Nanobody design against a bacterial outer membrane beta-barrel protein

The surface this nanobody covers is a mix of loops, strands and short helical stretches on a bacterial outer membrane protein beta-barrel domain-containing protein. It includes a loop carrying a phenylalanine and acidic residues, a cluster of mostly hydrophobic side chains, a glycine-rich loop, and an arginine leading into a nonpolar strand. Every structure here is predicted, and every binding outcome is inferred from those predictions without measurement.

Target sequence: MMTRAPLALALLALLASADPAGAQAKPRPRPAPQSRSIQIGGYAMFGQFNFAAIDTFDAVLGRTSGPIFGGGATVGLPFGGLFVDIGAWRFKQDGERVIVVNNEVFPLGIPLTVTIIPVEYTAGWKFLRGRSRLVPYVGAGMTSFGYKETSTFAGAGEDVEDRFNGYHVMGGIEFKVMRWLGVGGEFAWTTIPDSIGTGGVSETFNETDLGGTSFRARITIGR

Starting nanobody: QVQLQESGGGLVQPGGSLRLSCAASGLTLSDYYASWYRQAPGKERELVATTNMSGSNTQYADSVKGRFTISRDNAKNTVSLQMNSLKPEDTAVYYCNLPERLGIGGPEYWGQGTQVTVSS

In silico complex, binder last:
Amino acid sequence: MMTRAPLALALLALLASADPAGAQAKPRPRPAPQSRSIQIGGYAMFGQFNFAAIDTFDAVLGRTSGPIFGGGATVGLPFGGLFVDIGAWRFKQDGERVIVVNNEVFPLGIPLTVTIIPVEYTAGWKFLRGRSRLVPYVGAGMTSFGYKETSTFAGAGEDVEDRFNGYHVMGGIEFKVMRWLGVGGEFAWTTIPDSIGTGGVSETFNETDLGGTSFRARITIGR
Amino acid sequence: QVQLQESGGGLVQPGGSLRLSCAASGLTLSDYYASWYRQAPGKERELVATTNMSGSNTQYADSVKGRFTISRDNAKNTVSLQMNSLKPEDTAVYYCNLPERLGIGGPEYWGQGTQVTVSS
Repeated sequence: MMTRAPLALALLALLASADPAGAQAKPRPRPAPQSRSIQIGGYAMFGQFNFAAIDTFDAVLGRTSGPIFGGGATVGLPFGGLFVDIGAWRFKQDGERVIVVNNEVFPLGIPLTVTIIPVEYTAGWKFLRGRSRLVPYVGAGMTSFGYKETSTFAGAGEDVEDRFNGYHVMGGIEFKVMRWLGVGGEFAWTTIPDSIGTGGVSETFNETDLGGTSFRARITIGR
Repeated sequence: QVQLQESGGGLVQPGGSLRLSCAASGLTLSDYYASWYRQAPGKERELVATTNMSGSNTQYADSVKGRFTISRDNAKNTVSLQMNSLKPEDTAVYYCNLPERLGIGGPEYWGQGTQVTVSS
């Protein structure tokens, strides 16, 4: 019986096991252990976020996905490939308020802007850290979604702002262009359970999770 | 239990006026936007007028601008629609609707409707 996790680990292990071929006059110096130093980097990222609540956001925004931009800091700890990361990103799209009756969407004529700013707290493992220019990694952690609805129709104090908590898992690959510069891509799956679905559009569509999936490109500076 | 009770509908001659009222119970009206919709036989339900929670902003369908006025009295928990210069094409069932602030997940409350008939 095979799960997705064994396949991902097998691919990462294959990448990690690549050695230069060749005979040598003496043993190659072993790279410094990854756990001997703290590595600190800052990054910018951009990508796309795809809602799990497809019908809700299609009704309100006319789209189920959109571009994201953000950044954060990553710290490689002196314990092998262990790292911690804090990042934030922004999704912002315009739409309008709607009401759903018998699976038909009725506009309210009220413009609305949805802004989502997640803060992600990640711990994970970098494979081949300090041993290869290609650094695959996996991570998981906590996500805090700042959710905001604004409208030019709203009066003072009428905008909506709330915060929902959940979890994420991620995996990616970083290529070290230089010792101080890396570029990479990552995929994240985020769940914000029971954050919506208690009324209105999201209840009508029986959608309860404000999370989704994202693909992100990163540019990281630092050691 | 939330209830919306519309009143004020009826039969009126062209050029006449009616005032619709929507009384809300089981909720605090000032926490909600308020709207009036209408539906003529064989047609889709359409937005007539909307106001924000305080009543400071209003929006109207083009077909009723200058003739209809939405207002709210949050102290009495009521929303009203003053309809002047009525035309036969205004004949419809009129519905009160209270959307909450949260656009993706707020509750939707509808009244049962009140008939407005403008005789030709």

Numbering is sequential along each chain and follows no antibody scheme. At the start, the binder's CDR1 and CDR2 gather around target Phe153, while CDR3 runs from target Arg97 past Glu149 to Ser202. Each mutant is made from, and compared with, the best design so far, called the working design. Substitutions are always in the binder.

The N52D change seems, in the prediction, to hurt binding badly. Binder Asn52 in CDR2 lies against target Phe153 and Glu158 and hydrogen-bonds to the Phe153 backbone. The mutant cannot be placed reliably on the target. A likely reason is that aspartate lacks the amide's hydrogen-bond donor and brings a negative charge next to Glu158.

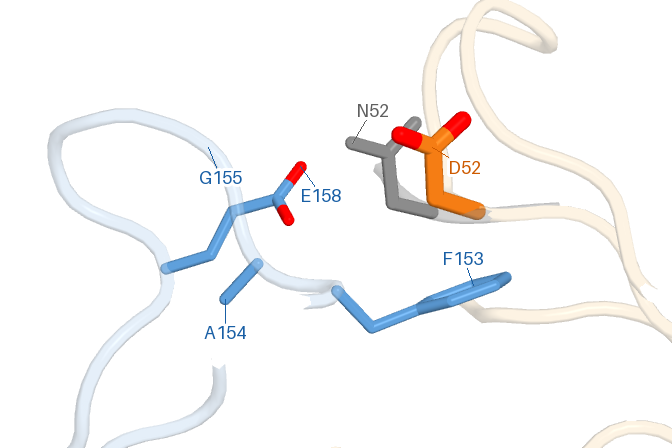
N52D beside target Phe153 and Glu158, with the old side chain gray, the new one orange and target residues blue. Throughout, dashed lines are the polar contacts of just the one model drawn; some don't hold up in repeat predictions, and the text doesn't count them.

After N57K+I104V, the predicted affinity for the target is about the same, and the working design stays. In CDR2, binder Lys57 rests on target Phe153 as asparagine does, but its hydrogen bond moves from the backbone of Phe153 to that of Thr152. In CDR3, Val104 keeps isoleucine's backbone bonds and its packing against target Thr56, Phe57, Val60 and Tyr147, though it no longer reaches Ile196. Both residues appear to preserve most of the old roles.

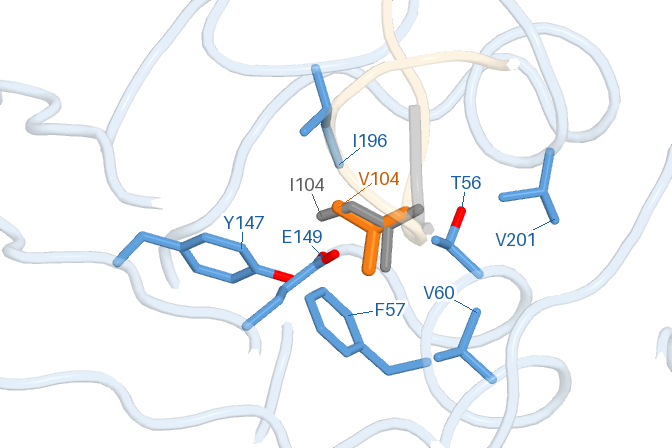
I104V among target Thr56, Phe57, Val60, Tyr147 and Ile196.

As for T51L, modelled binding is essentially unaffected, and the substitution is not kept. This CDR2 position only grazes target Phe153 with either side chain, so the extra hydrophobic bulk probably has little to engage.

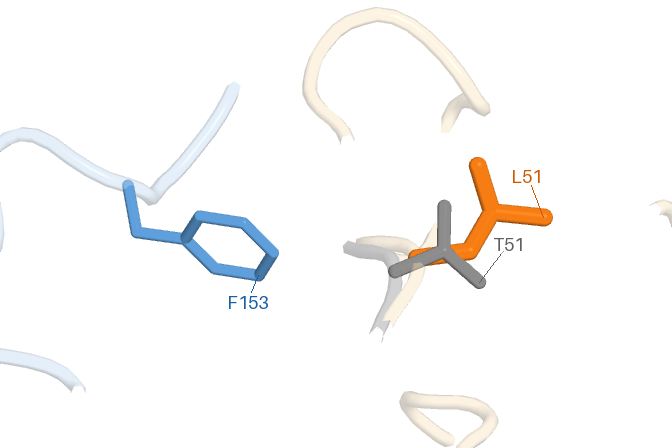
T51L with target Phe153.

Predicted affinity for the Y33R+M53S mutant goes down sharply. In the working design, Tyr33 of CDR1 lies against target Arg97 and Phe153, and Met53 of CDR2 against target Glu158. The mutant gives no dependable binding geometry. Replacing an aromatic ring with a positive charge beside Arg97 is a plausible cause, but the pair does not separate the two substitutions.

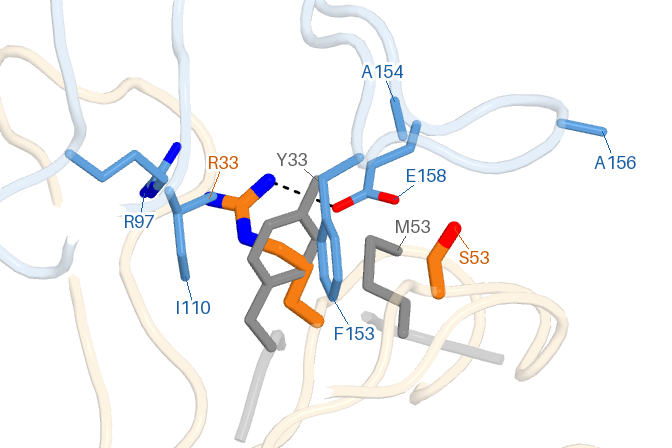
Y33R+M53S near target Arg97, Phe153 and Glu158.

With N57W, the nanobody is predicted to rank far below the working design as a binder. Binder Asn57 both touches target Phe153 and bonds to its backbone, whereas the tryptophan mutant finds no trustworthy placement. Since flexible lysine is tolerated here alongside I104V, the broad, rigid ring may be what this loop cannot accommodate.

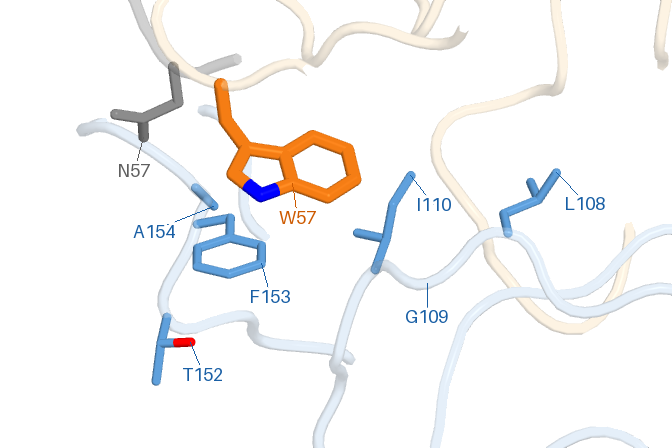
N57W near target Ile110, Thr152 and Phe153.

The M53A change seems to do little to predicted binding, so methionine stays. Binder Ala53 still touches target Glu158 and bonds to it through its own backbone, while binder Glu100 gains a bond to the backbone of target Val201. The long methionine side chain appears dispensable.

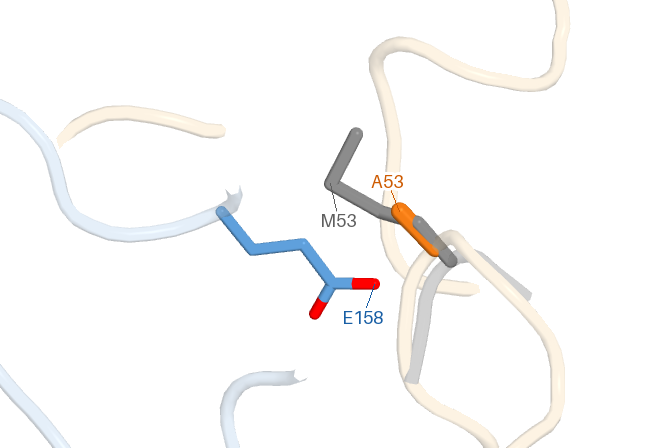
M53A beside target Glu158.

After N57I+E108D, the computed affinity is lower. Binder Ile57 retains contact with target Phe153 but has no polar group to bond to its backbone, and binder Asn52 loses its packing against target Glu158. In CDR3, Asp108 settles against target Ile99, where glutamate only skims Ile99 and Val100. The missing hydrogen bond could explain the decline, though neither substitution is tested alone.

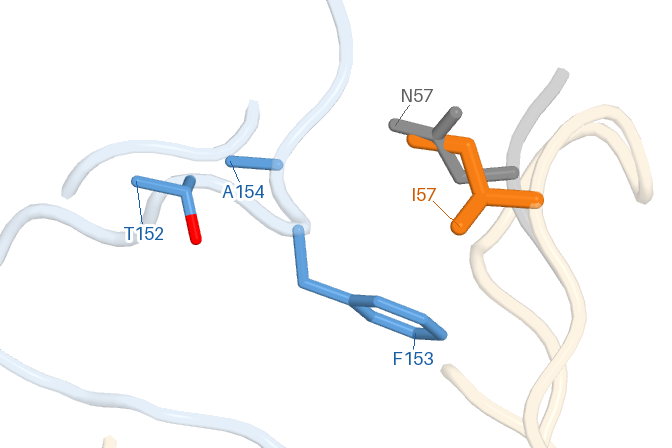
N57I beside target Thr152, Phe153 and Ala154.

In the case of L102H, predicted binding improves. Binder Leu102 in CDR3 leans on target Tyr147, whereas histidine lies against target Val160 and hydrogen-bonds to Asp162. A ring that can both pack and donate a hydrogen bond seems well suited to a strand offering nonpolar and acidic side chains together. L102H enters the working design.

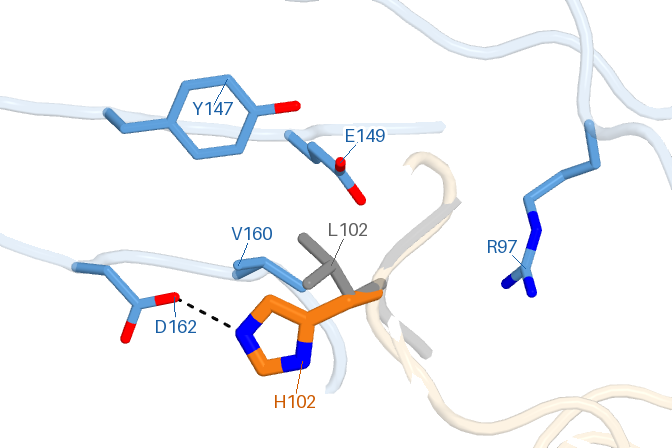
L102H with target Tyr147, Val160 and Asp162.

Predicted affinity for the N57T+I104P mutant falls steeply, and no reliable complex emerges. The substitutions disturb two separate sites: binder Asn57 on target Phe153, and binder Ile104 in the hydrophobic cluster, where its backbone bonds to target Glu149 and Ser202. Proline has no backbone NH to donate, and threonine may be too short to replace asparagine's bond. Either could contribute.

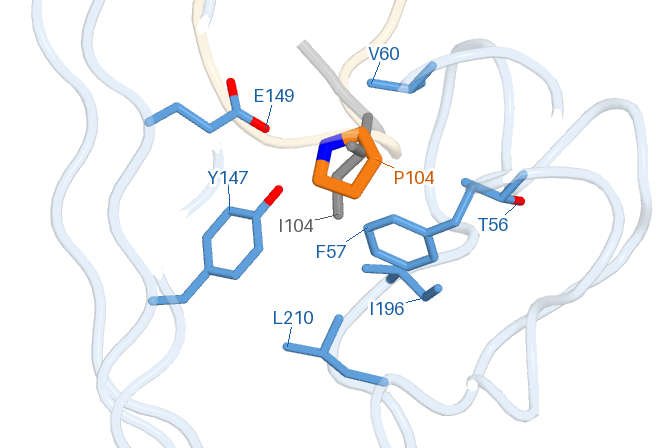
I104P among target Phe57, Val60, Tyr147 and Glu149.

With G105D, the nanobody is expected to rank above the working design as a binder. Gly105 in CDR3 bonds to target Gly199, backbone to backbone. Aspartate keeps that link, packs against target Ile196 and Thr198, and adds hydrogen bonds to the backbone of Gly197, Thr198 and Gly199 and to the side chains of Thr198 and Ser202. The loop's amides and hydroxyls probably form a nest for the short carboxylate. G105D joins L102H in the working design.

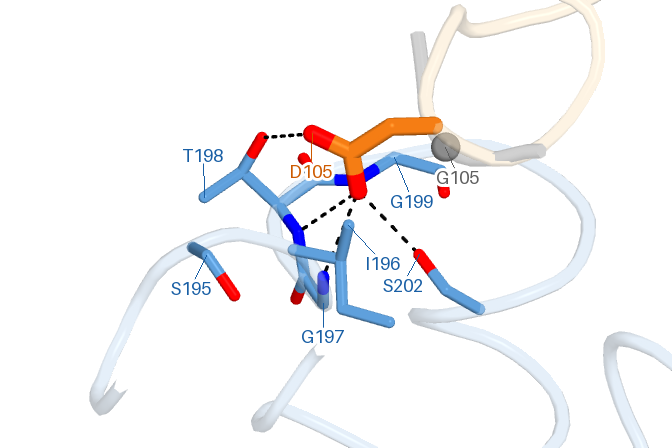
G105D beside target Ile196, Gly197, Thr198, Gly199 and Ser202.

The M53Y+H102V change seems to hurt modelled binding severely. Binder Tyr53 keeps methionine's contacts with target Glu158, but Val102 hardly reaches target Val160, against which histidine packs. Elsewhere, binder Asn52 loses its bond to the target Phe153 backbone, binder Ser54 loses its backbone bond to Glu158, and binder Tyr33 trades packing on target Arg97 for a bond to Glu158. The short valine, a CDR2 shifted by the tyrosine, or both may be responsible.

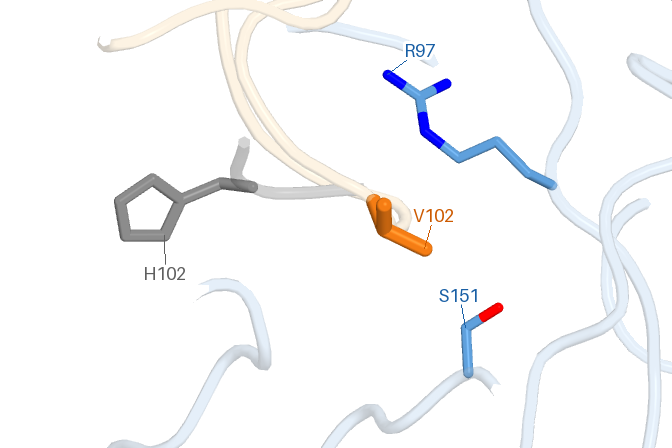
H102V near target Arg97 and Ser151, with the old binder laid onto the new pose.

After M53A, now on the L102H+G105D background, predicted affinity is again about the same, and the mutant is set aside. Alanine preserves the contacts with target Glu158. Gains elsewhere, such as binder Trp110 touching target Val101, come with losses, including binder Tyr37 and Pro99 leaving target Leu108. These shifts may roughly cancel.

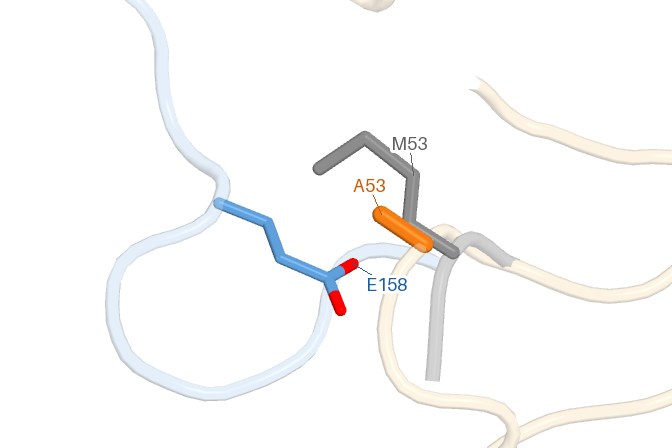
M53A with target Glu158.

With I104P alone, computed binding suffers greatly. Binder Pro104 still touches target Phe57 and Tyr147 and bonds to Ser202, but it gives up packing against Thr56, Val60 and Ile196 and the backbone bonds to Glu149 and Val201. The earlier valine mutant keeps most of this packing and the Glu149 bond, which suggests that the site needs both a branched hydrophobic side chain and a free backbone NH.

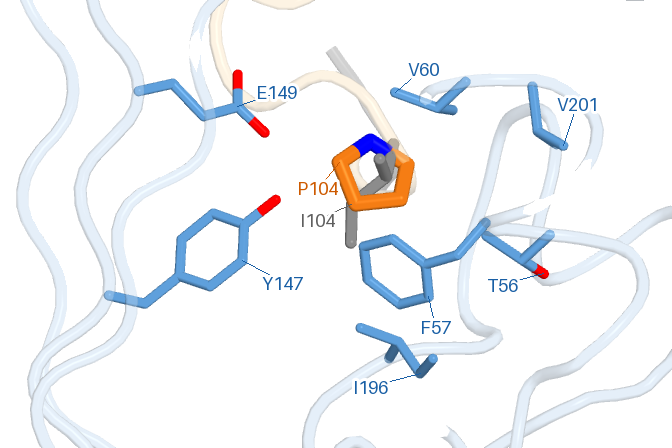
I104P among target Thr56, Phe57, Val60, Glu149 and Ile196.

Predicted affinity for the M53A+P99Q mutant goes up. Binder Pro99 in CDR3 rests on target Leu108, while glutamine instead hydrogen-bonds to target Arg97 and the Val98 backbone, as suits an amide that can both accept and donate. Binder Tyr37 moves onto target Ile99, and binder Arg101 and Glu108 gain bonds to the backbone of target Glu158 and Val100, respectively. Binder Ala53 keeps its Glu158 contacts. Because M53A alone is neutral on this background, P99Q probably supplies the gain. Both are carried forward.

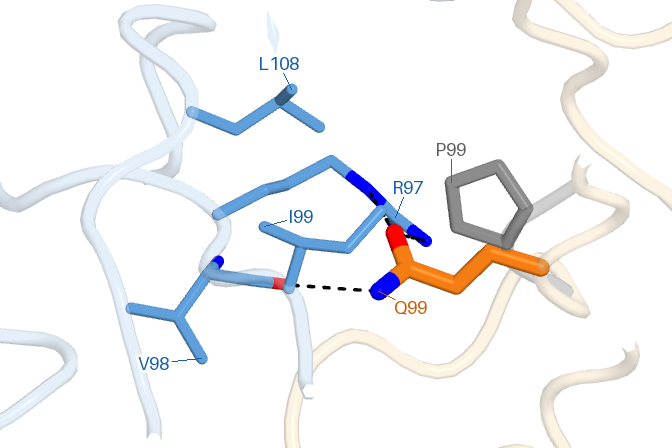
P99Q with target Arg97, Val98, Ile99 and Leu108.

With Y33G+E108S, the nanobody is predicted to rank far below the working design. Binder Tyr33 covers target Arg97 and Phe153, and binder Glu108 lies along target Ile99 and Val100, bonding to the latter's backbone. Neither small replacement holds a lasting contact, and binder Gln99 also loses its bond to target Val98. Stripping two patches at once likely explains the drop, but each one's share is unknown.

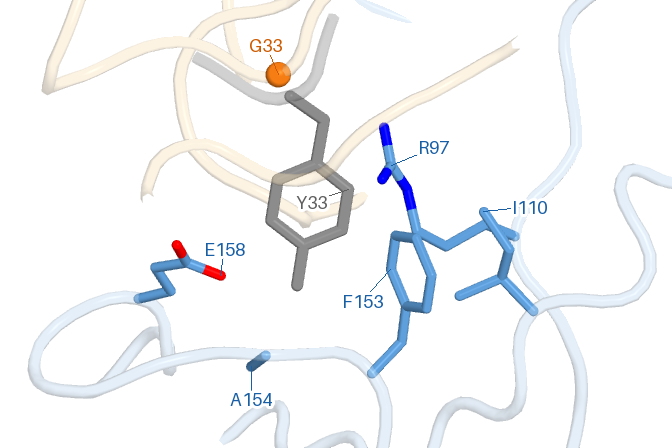
Y33G near target Arg97, Ile110 and Phe153.

The G103W+P107M change seems to hurt predicted binding greatly. In CDR3, Trp103 keeps glycine's backbone bond to target Glu149 and adds packing against Arg97, Ile110, Leu112 and Glu149. Binder Met107, like the proline it replaces, only brushes the glycine-rich loop. Meanwhile, binder Ile104 loses target Ile196, and binder Arg101 and Glu108 lose their bonds to the backbone of target Glu158 and Val100. The contacts do not fully explain so large a fall; losing glycine's flexibility or proline's rigidity may strain CDR3.

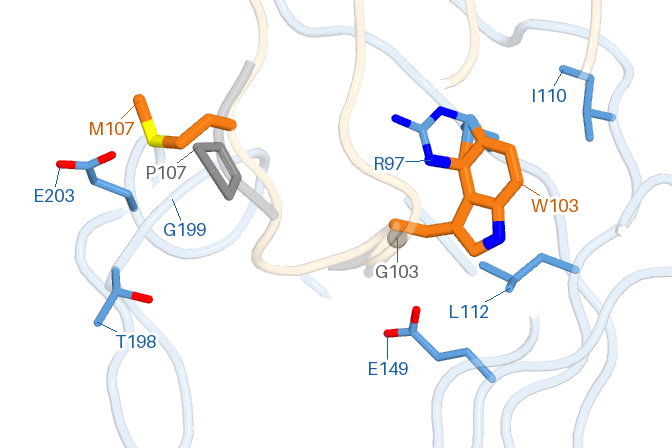
G103W+P107M with target Arg97, Ile110, Leu112, Glu149 and Gly199.

The best design overall is M53A+P99Q+L102H+G105D. It is predicted to bind far better than the starting nanobody, and its interface is modelled with confidence.

Final nanobody: QVQLQESGGGLVQPGGSLRLSCAASGLTLSDYYASWYRQAPGKERELVATTNASGSNTQYADSVKGRFTISRDNAKNTVSLQMNSLKPEDTAVYYCNLQERHGIDGPEYWGQGTQVTVSS

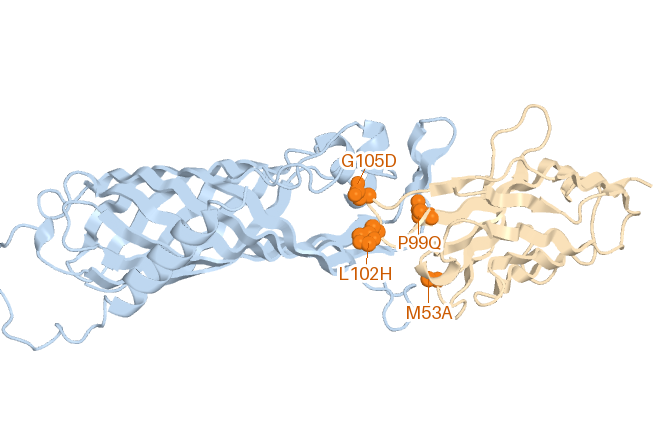
The whole final complex, with the target pale blue, the binder pale orange and the side chains that differ from the start as orange spheres.

The predictions favor a binder that holds the target's Phe153 loop with CDR1 and CDR2. That means aromatic Tyr33, the neutral amide of Asn52, and a side chain at 57 that can hydrogen-bond to the loop's backbone, while alanine suffices at 53. In CDR3, they favor a branched hydrophobic residue at 104 for the cluster around target Phe57 and Tyr147, surrounded by well-matched polar groups: Gln99 for target Arg97 and Val98, His102 for target Val160 and Asp162, and Asp105 for the glycine-rich loop.

They argue against aspartate at binder position 52, tryptophan at 57 and proline at 104. With less certainty, because the evidence comes from paired substitutions, they also discourage replacing Tyr33, placing bulky aromatics at 53 or 103, and using isoleucine at 57, valine at 102, methionine at 107 or serine at 108.